A tryptophan in a surface loop offered a broad aromatic face at one side of this site on the target, a putative TM nitroreductase from Anaerosporobacter. The binder was a 117-residue nanobody, numbered sequentially along its chain. All structures and outcomes here came from computational prediction, without experimental confirmation.

Target sequence, possibly a single domain: MDMYEAIWRRKSIYHYNMEALDEQMLRNIRAFLDRQILIKEDCKVDYAILCQLEQKKPIMNELGVEAPYFMVIYEHEVERYYLNAGYLLGQLSLYITSKGLGSCFVNMSFGKRGKGDKRIIAALAFGKPKTSSRLEPHKPKRIPIDYLCVYKEEVSQDIKKVMKAASVSPSCMNSQPWRFVVYHNRIHIFLKKDRMIKKWFHSEQMVDMGFMLSNLLMEAENLWLTTTIDYVDNLVEKPVKNYVYILSVVFE

Starting nanobody: QVQLVESGGGLVQPGGSLRLSCAASRSIFDALLTGWYRQAPGKERESVASHLRRTTIIYADSVKGRFTISRDNAKNTVYLQMNSLKPEDTAVYYCTTRYPEELELSWGQGTQVTVSS

Structure prediction before any mutation:
């Protein structure tokens, strides 16, 4: 299974064999992460892989997932950092799936773990799934694609496939905060703000958007669609209540 | 490793055009990144245009709409078409690549572009 097929095979795995992965597999995962090309190459993501098997205390998370490994994202104050971090988590999720392993995107309830009292914002739990997890009917409720997308023009079958790939992305609390305005040759991407979520969750929603962008761009690549990432100034002349413009993907 | 040889730089008037070329000694189809950076006098090196993996293209905000990156996989050549040139575009332009096994970018020697009346 390659990473393109992994878009459609990936699901949240809640139960893992609590055993170490093979040393070569761990080296491959670390090399994959170290060599990733990010959508903002000059914005490095501050991450670590934590091994639960080496910890006396459980690595706490909102979902209560027990896994042998967690790839964690530390907080940072750089423009588009959280978008870039979500993209990296998305890429890792596809790589993990392509190797026959399972993963779960989780919110972190960690204390100050890692370097210099920096907070952990998000993580990907991963490991070998238990056989019973493969049989579990954990299908998250998805918002219908016609609800996520406002089509301004008729679009190709390829663009419809790209939108479907984006729509199957995991998100914090299954919030699915992405909204799309779609033309025949471009997609404008918006974050839907939830008025009941406090300001600090906006950073986690940017991680969600980056994860989704990973799926979107990978499916476009699978279909050999040439894309340009564009940050259009003043796309919305007046603020639209509860929506934030993030970026556009332009097709040739 | 990969050798990158830039050409096509020179002196041009504002509003003019140049086309930069970069010949690579290794297949650019296999690269994770092929692209162009620039460094103006007294400034840090900055990304201009990048081609990520097969199909994703990213431009710096200062050049979008004026510059176009392209490549010819059969010739292992990366191009930068620069139109509507401004004095602010004056810099040494570097071709760059990164392959899956590498942790850092590879660089050419650079080609000077000067935009002056």
């Amino acid at each position: 299974m390659d990473m393109y097929e992994a878009i459609w095979r990936r699901k949240s795995i809640y139960h893992y064999n609590m055993e170490a992965l093979d040393e070569q597999m761990l080296r491959n995962i670390r090399a994959f992460l170290d060599r990733q090309i990010l959508i903002k190459e000059d914005c490095k993501v501050d991450y670590a892989i934590l091994c639960q098997l080496e910890q006396k205390k459980p690595i706490m998370n909102e979902l209560g997932v027990e896994a042998p490994y967690f790839m964690v994202i530390y907080e940072h104050e750089v423009e588009r950092y959280y978008l870039n971090a979500g993209y990296l988590l998305g890429q890792l999720s596809l790589y993990i799936t392509s190797k026959g392993l399972g993963s779960c995107f989780v919110n972190m309830s960690f204390g100050k773990r890692g370097k210099g009292d920096k907070r952990i914002i998000a993580a990907l739990a991963f490991g070998k799934p238990k056989t019973s997890s493969r049989l579990e009917p954990h299908k998250p409720k998805r918002i219908p694609i016609d609800y996520l997308c406002v089509y301004k023009e008729e679009v190709s079958q390829d663009i419809k496939k790209v939108m479907k790939a984006a729509s199957v992305s995991p998100s914090c609390m299954n919030s699915q905060p992405w909204r799309f305005v779609v033309y025949h040759n471009r997609i404008h991407i918006f974050l839907k703000k939830d008025r009941m979520i406090k300001k600090w969750f906006h950073s986690e929603q940017m991680v969600d958007m980056g994860f989704m962008l990973s799926n979107l761009l990978m499916e476009a690549e699978n279909l050999w669609l040439t894309t340009t990432i564009d940050y259009v100034d003043n796309l919305v002349e007046k603020p639209v209540k509860n929506y934030v413009y993030i970026l556009s993907v332009v097709f040739e | 490793q990969v050798q990158l040889v830039e050409s096509g730089g020179g002196l041009v008037q504002p509003g003019g055009s140049l086309r930069l070329s970069c010949a690579a000694s290794r297949s650019i189809f296999d690269a994770l990144l092929t692209g162009w950076y620039r460094q103006a006098p007294g400034k840090e090196r900055e990304s201009v245009a990048s081609h990520l993996r097969r199909t994703t293209i990213i431009y710096a905000d200062s050049v979008k709409g004026r510059f176009t990156i392209s490549r010819d996989n059969a010739k292992n050549t990366v191009y930068l078409q620069m139109n509507s040139l401004k004095p602010e575009d004056t810099a040494v332009y570097y071709c760059t690549t990164r392959y899956p096994e590498e942790l850092e970018l590879s660089w050419g020697q650079g080609t000077q572009v000067t935009v002056s009346s």

That tryptophan, W224, met the nanobody's CDR1 and CDR2 loops. CDR2 also ran along a target strand spanning T227 to D230, while CDR3 lay near the target's R35 and I37. Each mutant was built on and compared with the template, the leading design at that point. All swaps were in the binder.

## Mutant 1: T55Y

T55Y in CDR2 caused a large predicted loss. The threonine had nestled against the target's W224, L225 and T226, hydrogen bonding to the backbone of L225 and pairing main chains with T227. The mutant could not be docked reliably, perhaps because tyrosine was too bulky for so close an approach.

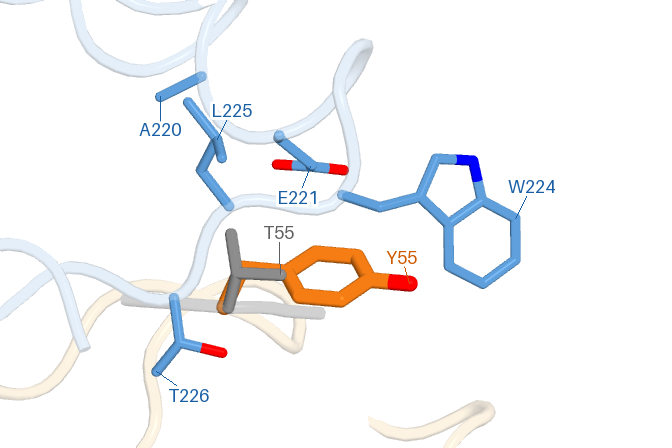
T55Y near W224, L225 and T226, with the old side chain gray, the new one orange and target residues blue. Only one of the repeated predictions is pictured each time, with dashes for its possible hydrogen bonds; the text follows the consensus of the predictions, so the two can differ.

## Mutant 2: L32I and R98S

Predicted affinity decreased sharply with L32I in CDR1 and R98S in CDR3. L32 had only grazed the target's R35 and I37, whereas R98 had leaned on both and hydrogen bonded to the R35 backbone. No dependable pose emerged. Serine lacks arginine's reach, but the two swaps could not be separated.

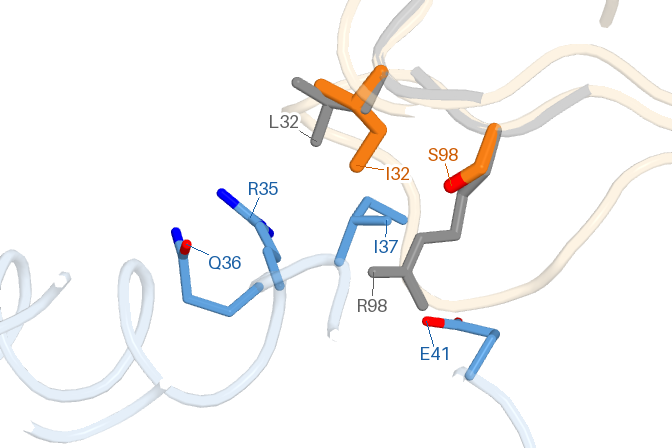
R98S and L32I, overlaid on the earlier pose, near the target's R35 and I37.

## Mutant 3: R54E and E101I

R54E in CDR2 with E101I in CDR3 was predicted to be very harmful. R54 had hydrogen bonded to the target's Y4 and rested against E221 and W224, and the E101 backbone had bonded to R35. The mutant's placement was uncertain. A negative charge beside E221 plausibly caused repulsion, though the isoleucine may have contributed.

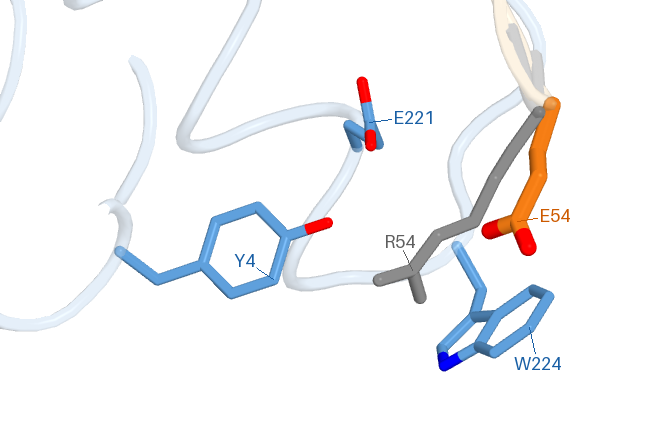
R54E beside the target's Y4, E221 and W224.

## Mutant 4: R98L and E101D

The CDR3 pair R98L and E101D brought a heavy predicted loss. Both original residues had hydrogen bonded with the target's R35, and the mutant found no convincing position. Aspartate preserved the charge at 101, whereas leucine removed the charge and side-chain hydrogen bond donors at 98, making it the likelier suspect.

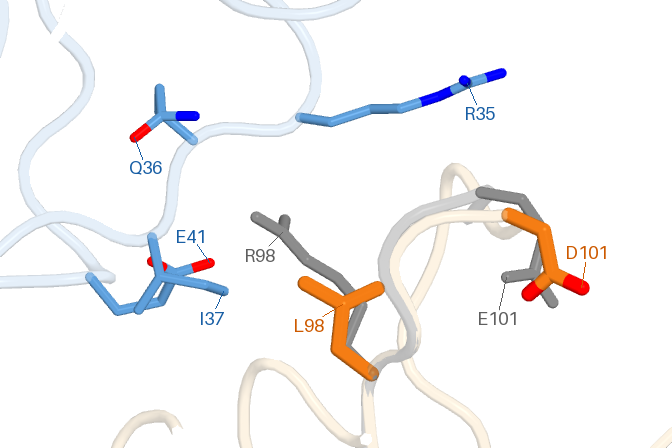
R98L and E101D, superimposed on the earlier pose, near the target's R35 and I37.

## Mutant 5: T56S

With T56S in CDR2, predicted affinity decreased steeply. T56 had merely brushed the target's L217 and T227, yet removing its methyl group left no trustworthy pose. The contacts did not explain this, although threonine's β-branching may have helped keep the segment extended.

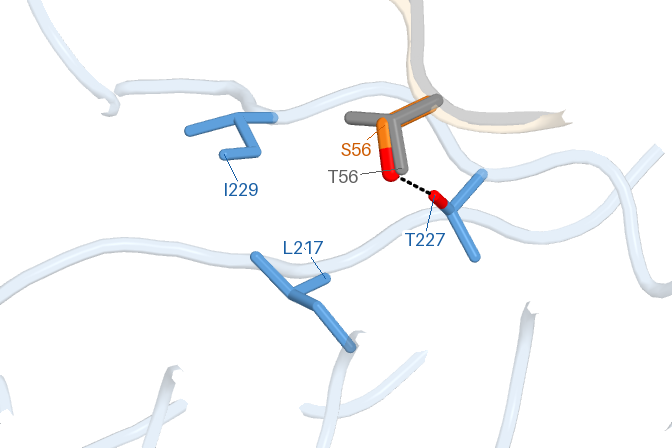
T56S near the target's L217, T227 and I229.

## Mutant 6: R54L and Y59S

Together, the CDR2 swaps R54L and Y59S were predicted to be harmless. Leucine still lay against the target's E221 and W224 but lost Y4, and serine gave up the tyrosine's contact with T228. Elsewhere, the binder's S47, T56 and I57 gained contacts with the target's E41, L217 and T228 respectively, while T55 left T226. These shifts may have offset the losses, and a positive charge at 54 appeared dispensable. The starting design remained the template.

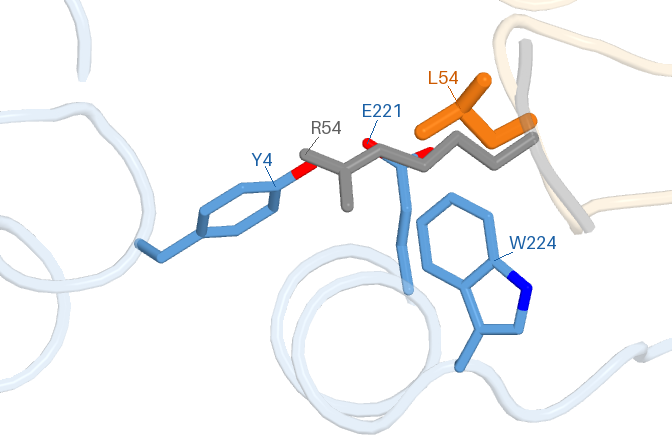
R54L alongside the target's Y4, E221 and W224.

## Mutant 7: R54K and E101D

R54K with E101D gave a predicted gain. Lysine kept contact with the target's E221 and W224 while releasing Y4, and aspartate only skimmed R35, without the former backbone hydrogen bond. The binder's T55 now reached E221, but framework residue K64 lost its salt bridge to the target's D230. The slimmer lysine may have let CDR2 settle better, though neither swap was isolated. Both entered the template.

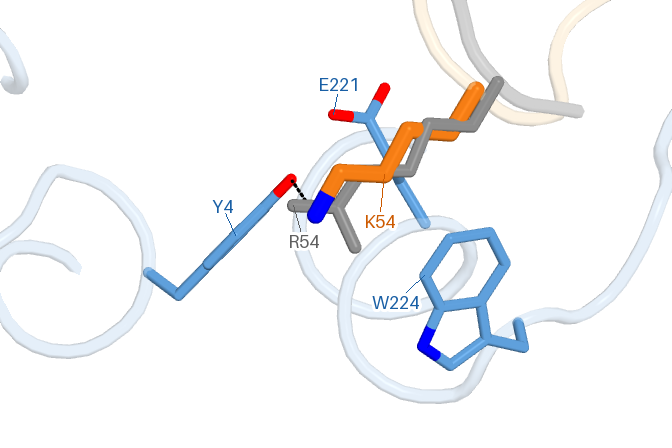
R54K next to the target's Y4, E221 and W224.

## Mutant 8: I57F

I57F in CDR2 was predicted to be strongly harmful. I57 had formed main-chain hydrogen bonds with the target's T227 and I229, as in a β-sheet, and touched T228. The mutant had no reliable docking. Phenylalanine can make the same backbone bonds, so its larger, unbranched-at-β side chain probably disturbed the fit between the strands.

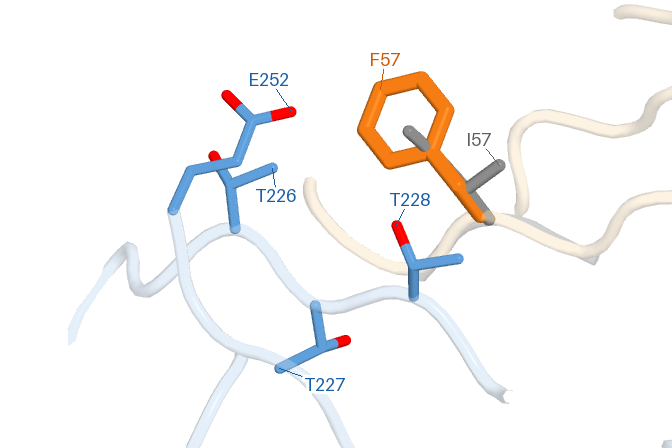
I57F by the target's T226, T227 and T228.

## Mutant 9: S50V and D101L

A large predicted loss followed S50V in CDR2 and D101L in CDR3. S50 had hydrogen bonded to the target's E41, and D101 had been at the fringe of R35. The binder could no longer be placed with confidence. Each swap put a hydrophobic group near a target charge, and either might have been responsible.

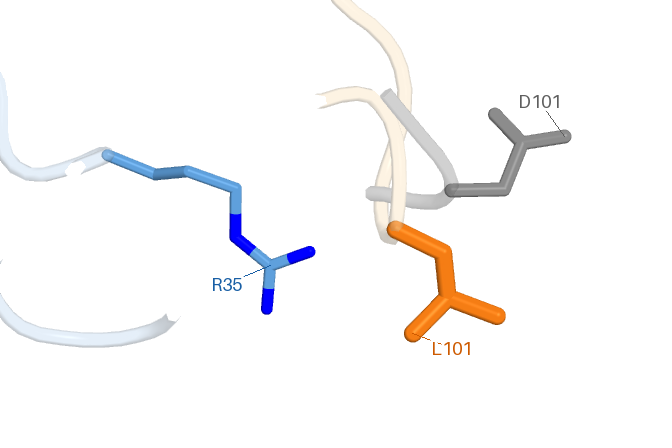
D101L near the target's R35.

## Mutant 10: R98L

R98L alone greatly decreased predicted affinity. As in mutant 4, no credible pose remained, but here the effect belonged to one swap. Arginine apparently suited this spot because its long chain could lie along the target's R35 and I37 while its tip donated a hydrogen bond to the R35 backbone. Leucine offered only a shorter nonpolar surface.

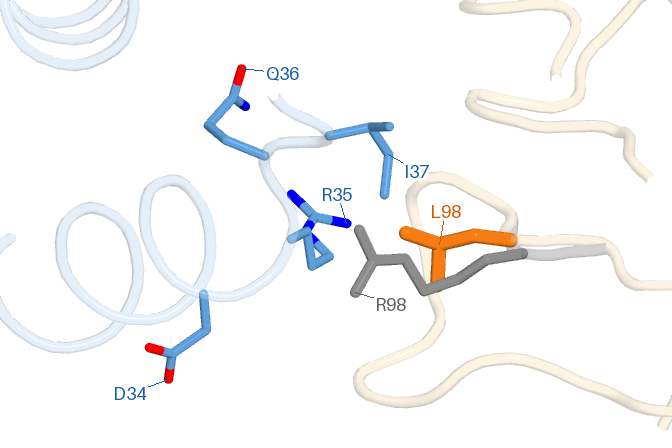
R98L near the target's R35, Q36 and I37.

## Mutant 11: S50E and L52F

The CDR2 swaps S50E and L52F were predicted to do severe harm. S50 had bonded to the target's E41 and L52 had sat against I37, but the mutant's position was unresolved. Glutamate may have repelled E41, phenylalanine may have crowded I37, or both.

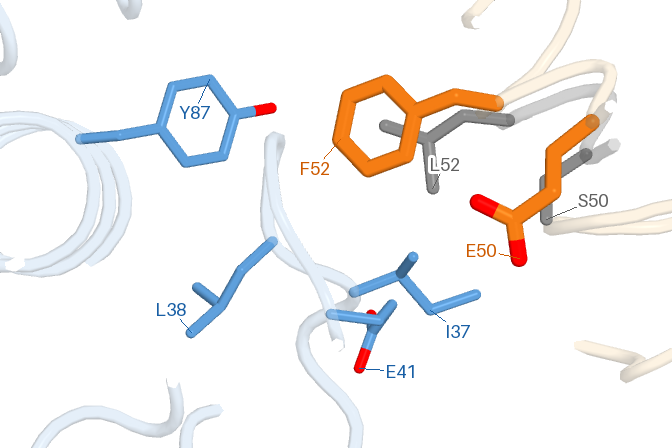
L52F and S50E near the target's I37, L38 and E41.

## Mutant 12: K54T and I58F

Predicted affinity decreased greatly with K54T and I58F, both in CDR2. K54 had stretched across the target's E221 and W224, and I58 had fitted against I39 and I229. No firm pose was found. Threonine was possibly too short for the first surface, or phenylalanine too large for the second.

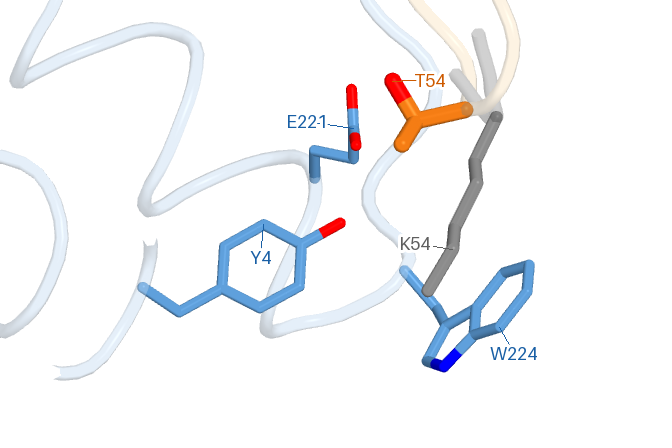
K54T, laid over the earlier pose, near the target's Y4, E221 and W224.

## Mutant 13: S50N and D101A

S50N with D101A left predicted affinity essentially unchanged. Asparagine did not keep the hydrogen bond to the target's E41, alanine grazed R35 as aspartate had, and the binder's T55 lost touch with T226. Neither that hydrogen bond nor the charge at 101 seemed essential, so mutants 9 and 11 probably reflected more than their removal. The template was retained.

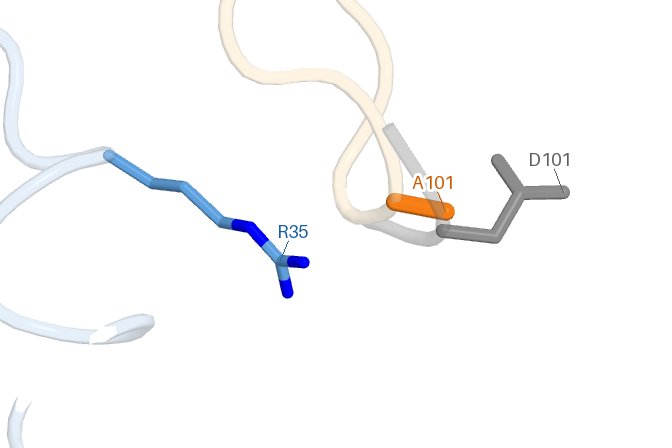
D101A beside the target's R35.

## Mutant 14: E104P

E104P in CDR3 produced a large predicted gain. Neither residue made lasting contact with the target, so the effect was presumably indirect. The binder's L103 reached the target's D34, T56 met I229, and K64 regained its salt bridge with D230. Meanwhile T55 left T226, and the binder's D61 lost a salt bridge to the target's R80. Proline restricts backbone rotation and may have steadied CDR3 in a suitable shape. This mutant became the template.

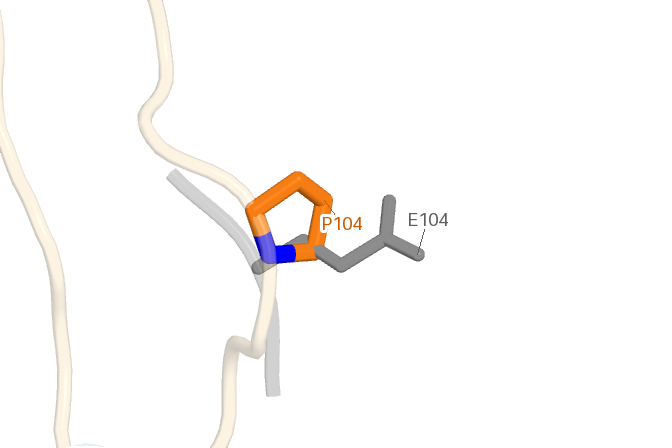
E104P, with no target residue close enough to be drawn.

## Mutant 15: K54R and R98L

Combining K54R with R98L was predicted to be highly harmful. K54 had contacted the target's E221 and W224, and R98 had held R35 and I37. The mutant lacked a well-defined pose. R98L had been very costly by itself, so little could be inferred about restoring arginine at 54.

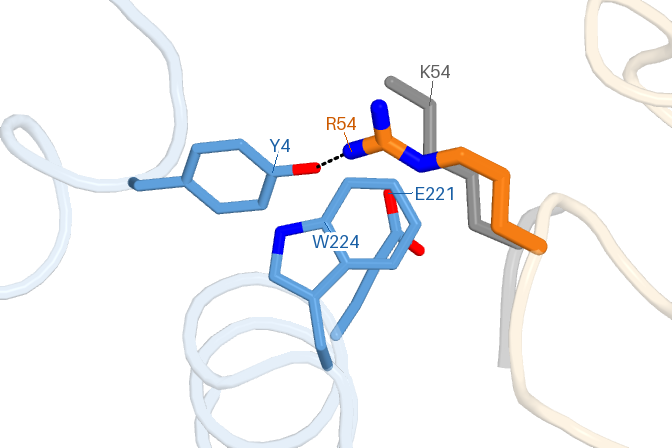
K54R near the target's Y4, E221 and W224.

## Mutant 16: R53Q and E102Y

R53Q in CDR2 and E102Y in CDR3 led to a large predicted loss. Glutamine kept the hydrogen bond to the target's Y87 and added one to Q91, but lost the arginine's packing and salt bridge with E221. Tyrosine lay more fully against R35 than glutamate had, while the binder's L103 lost D34. The new contacts apparently could not replace the charge pair, although the tyrosine may have shared the blame.

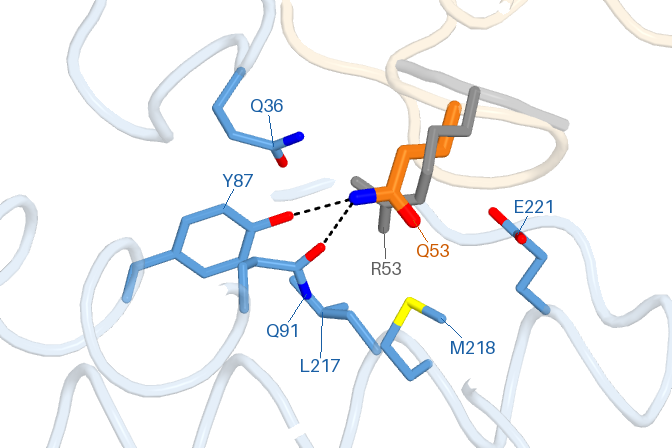
R53Q among the target's Y87, Q91, M218 and E221.

## Mutant 17: L52I and Y99L

Predicted affinity increased with L52I in CDR2 and Y99L in CDR3. Isoleucine preserved the hydrophobic contact with the target's I37, and leucine dropped the tyrosine's faint contact with R35. The binder's R53 lost its hydrogen bond to the target's Y87. These contacts did not account for the gain, and neither swap could be credited alone. Both were kept.

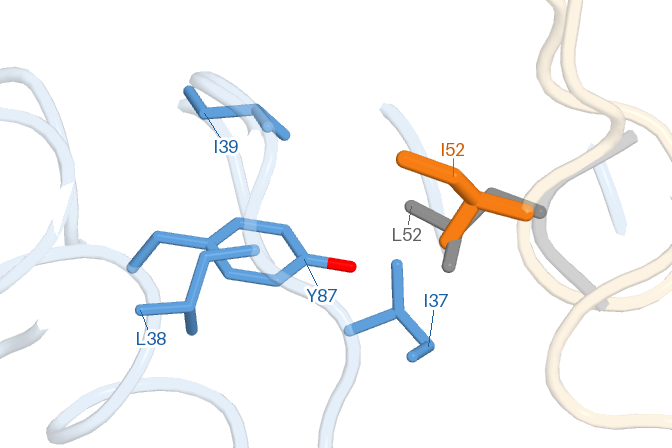
L52I near the target's I37, L38 and I39.

## What the target favored

Mutant 17 was the best design overall. It carried L52I, R54K, Y99L, E101D and E104P, with a confidently modelled interface and a large predicted gain over the start.

Final nanobody: QVQLVESGGGLVQPGGSLRLSCAASRSIFDALLTGWYRQAPGKERESVASHIRKTTIIYADSVKGRFTISRDNAKNTVYLQMNSLKPEDTAVYYCTTRLPDELPLSWGQGTQVTVSS

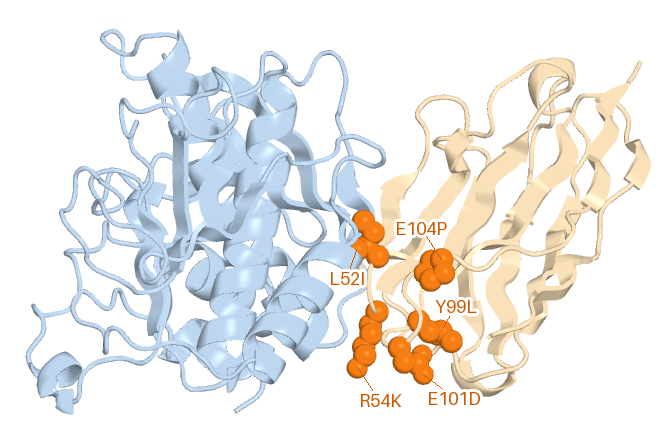
The final complex, with the target pale blue, the binder pale orange and side chains that differ from the start as orange spheres.

The predictions favored an extended CDR2 paired with the target's T227 and I229 backbone, using the compact, β-branched T55, T56 and I57. They also favored two binder arginines: R98 against the target's R35 and I37 and, less conclusively, R53 in a salt bridge with E221.

Aliphatic side chains suited the hydrophobic patch, with the binder's L33 and I52 on the target's I37, and I58 on I39 and I229. The binder's F29 covered W224. Position 54 accepted lysine, arginine or leucine, and proline at 104 was favored despite lying outside the interface.

The clearest things to avoid were aromatic rings at binder positions 55 and 57, serine at 56 and leucine at 98. Paired swaps also suggested caution with acidic residues facing the target's E41 or E221, phenylalanine at 52 or 58, and large hydrophobic residues at 101.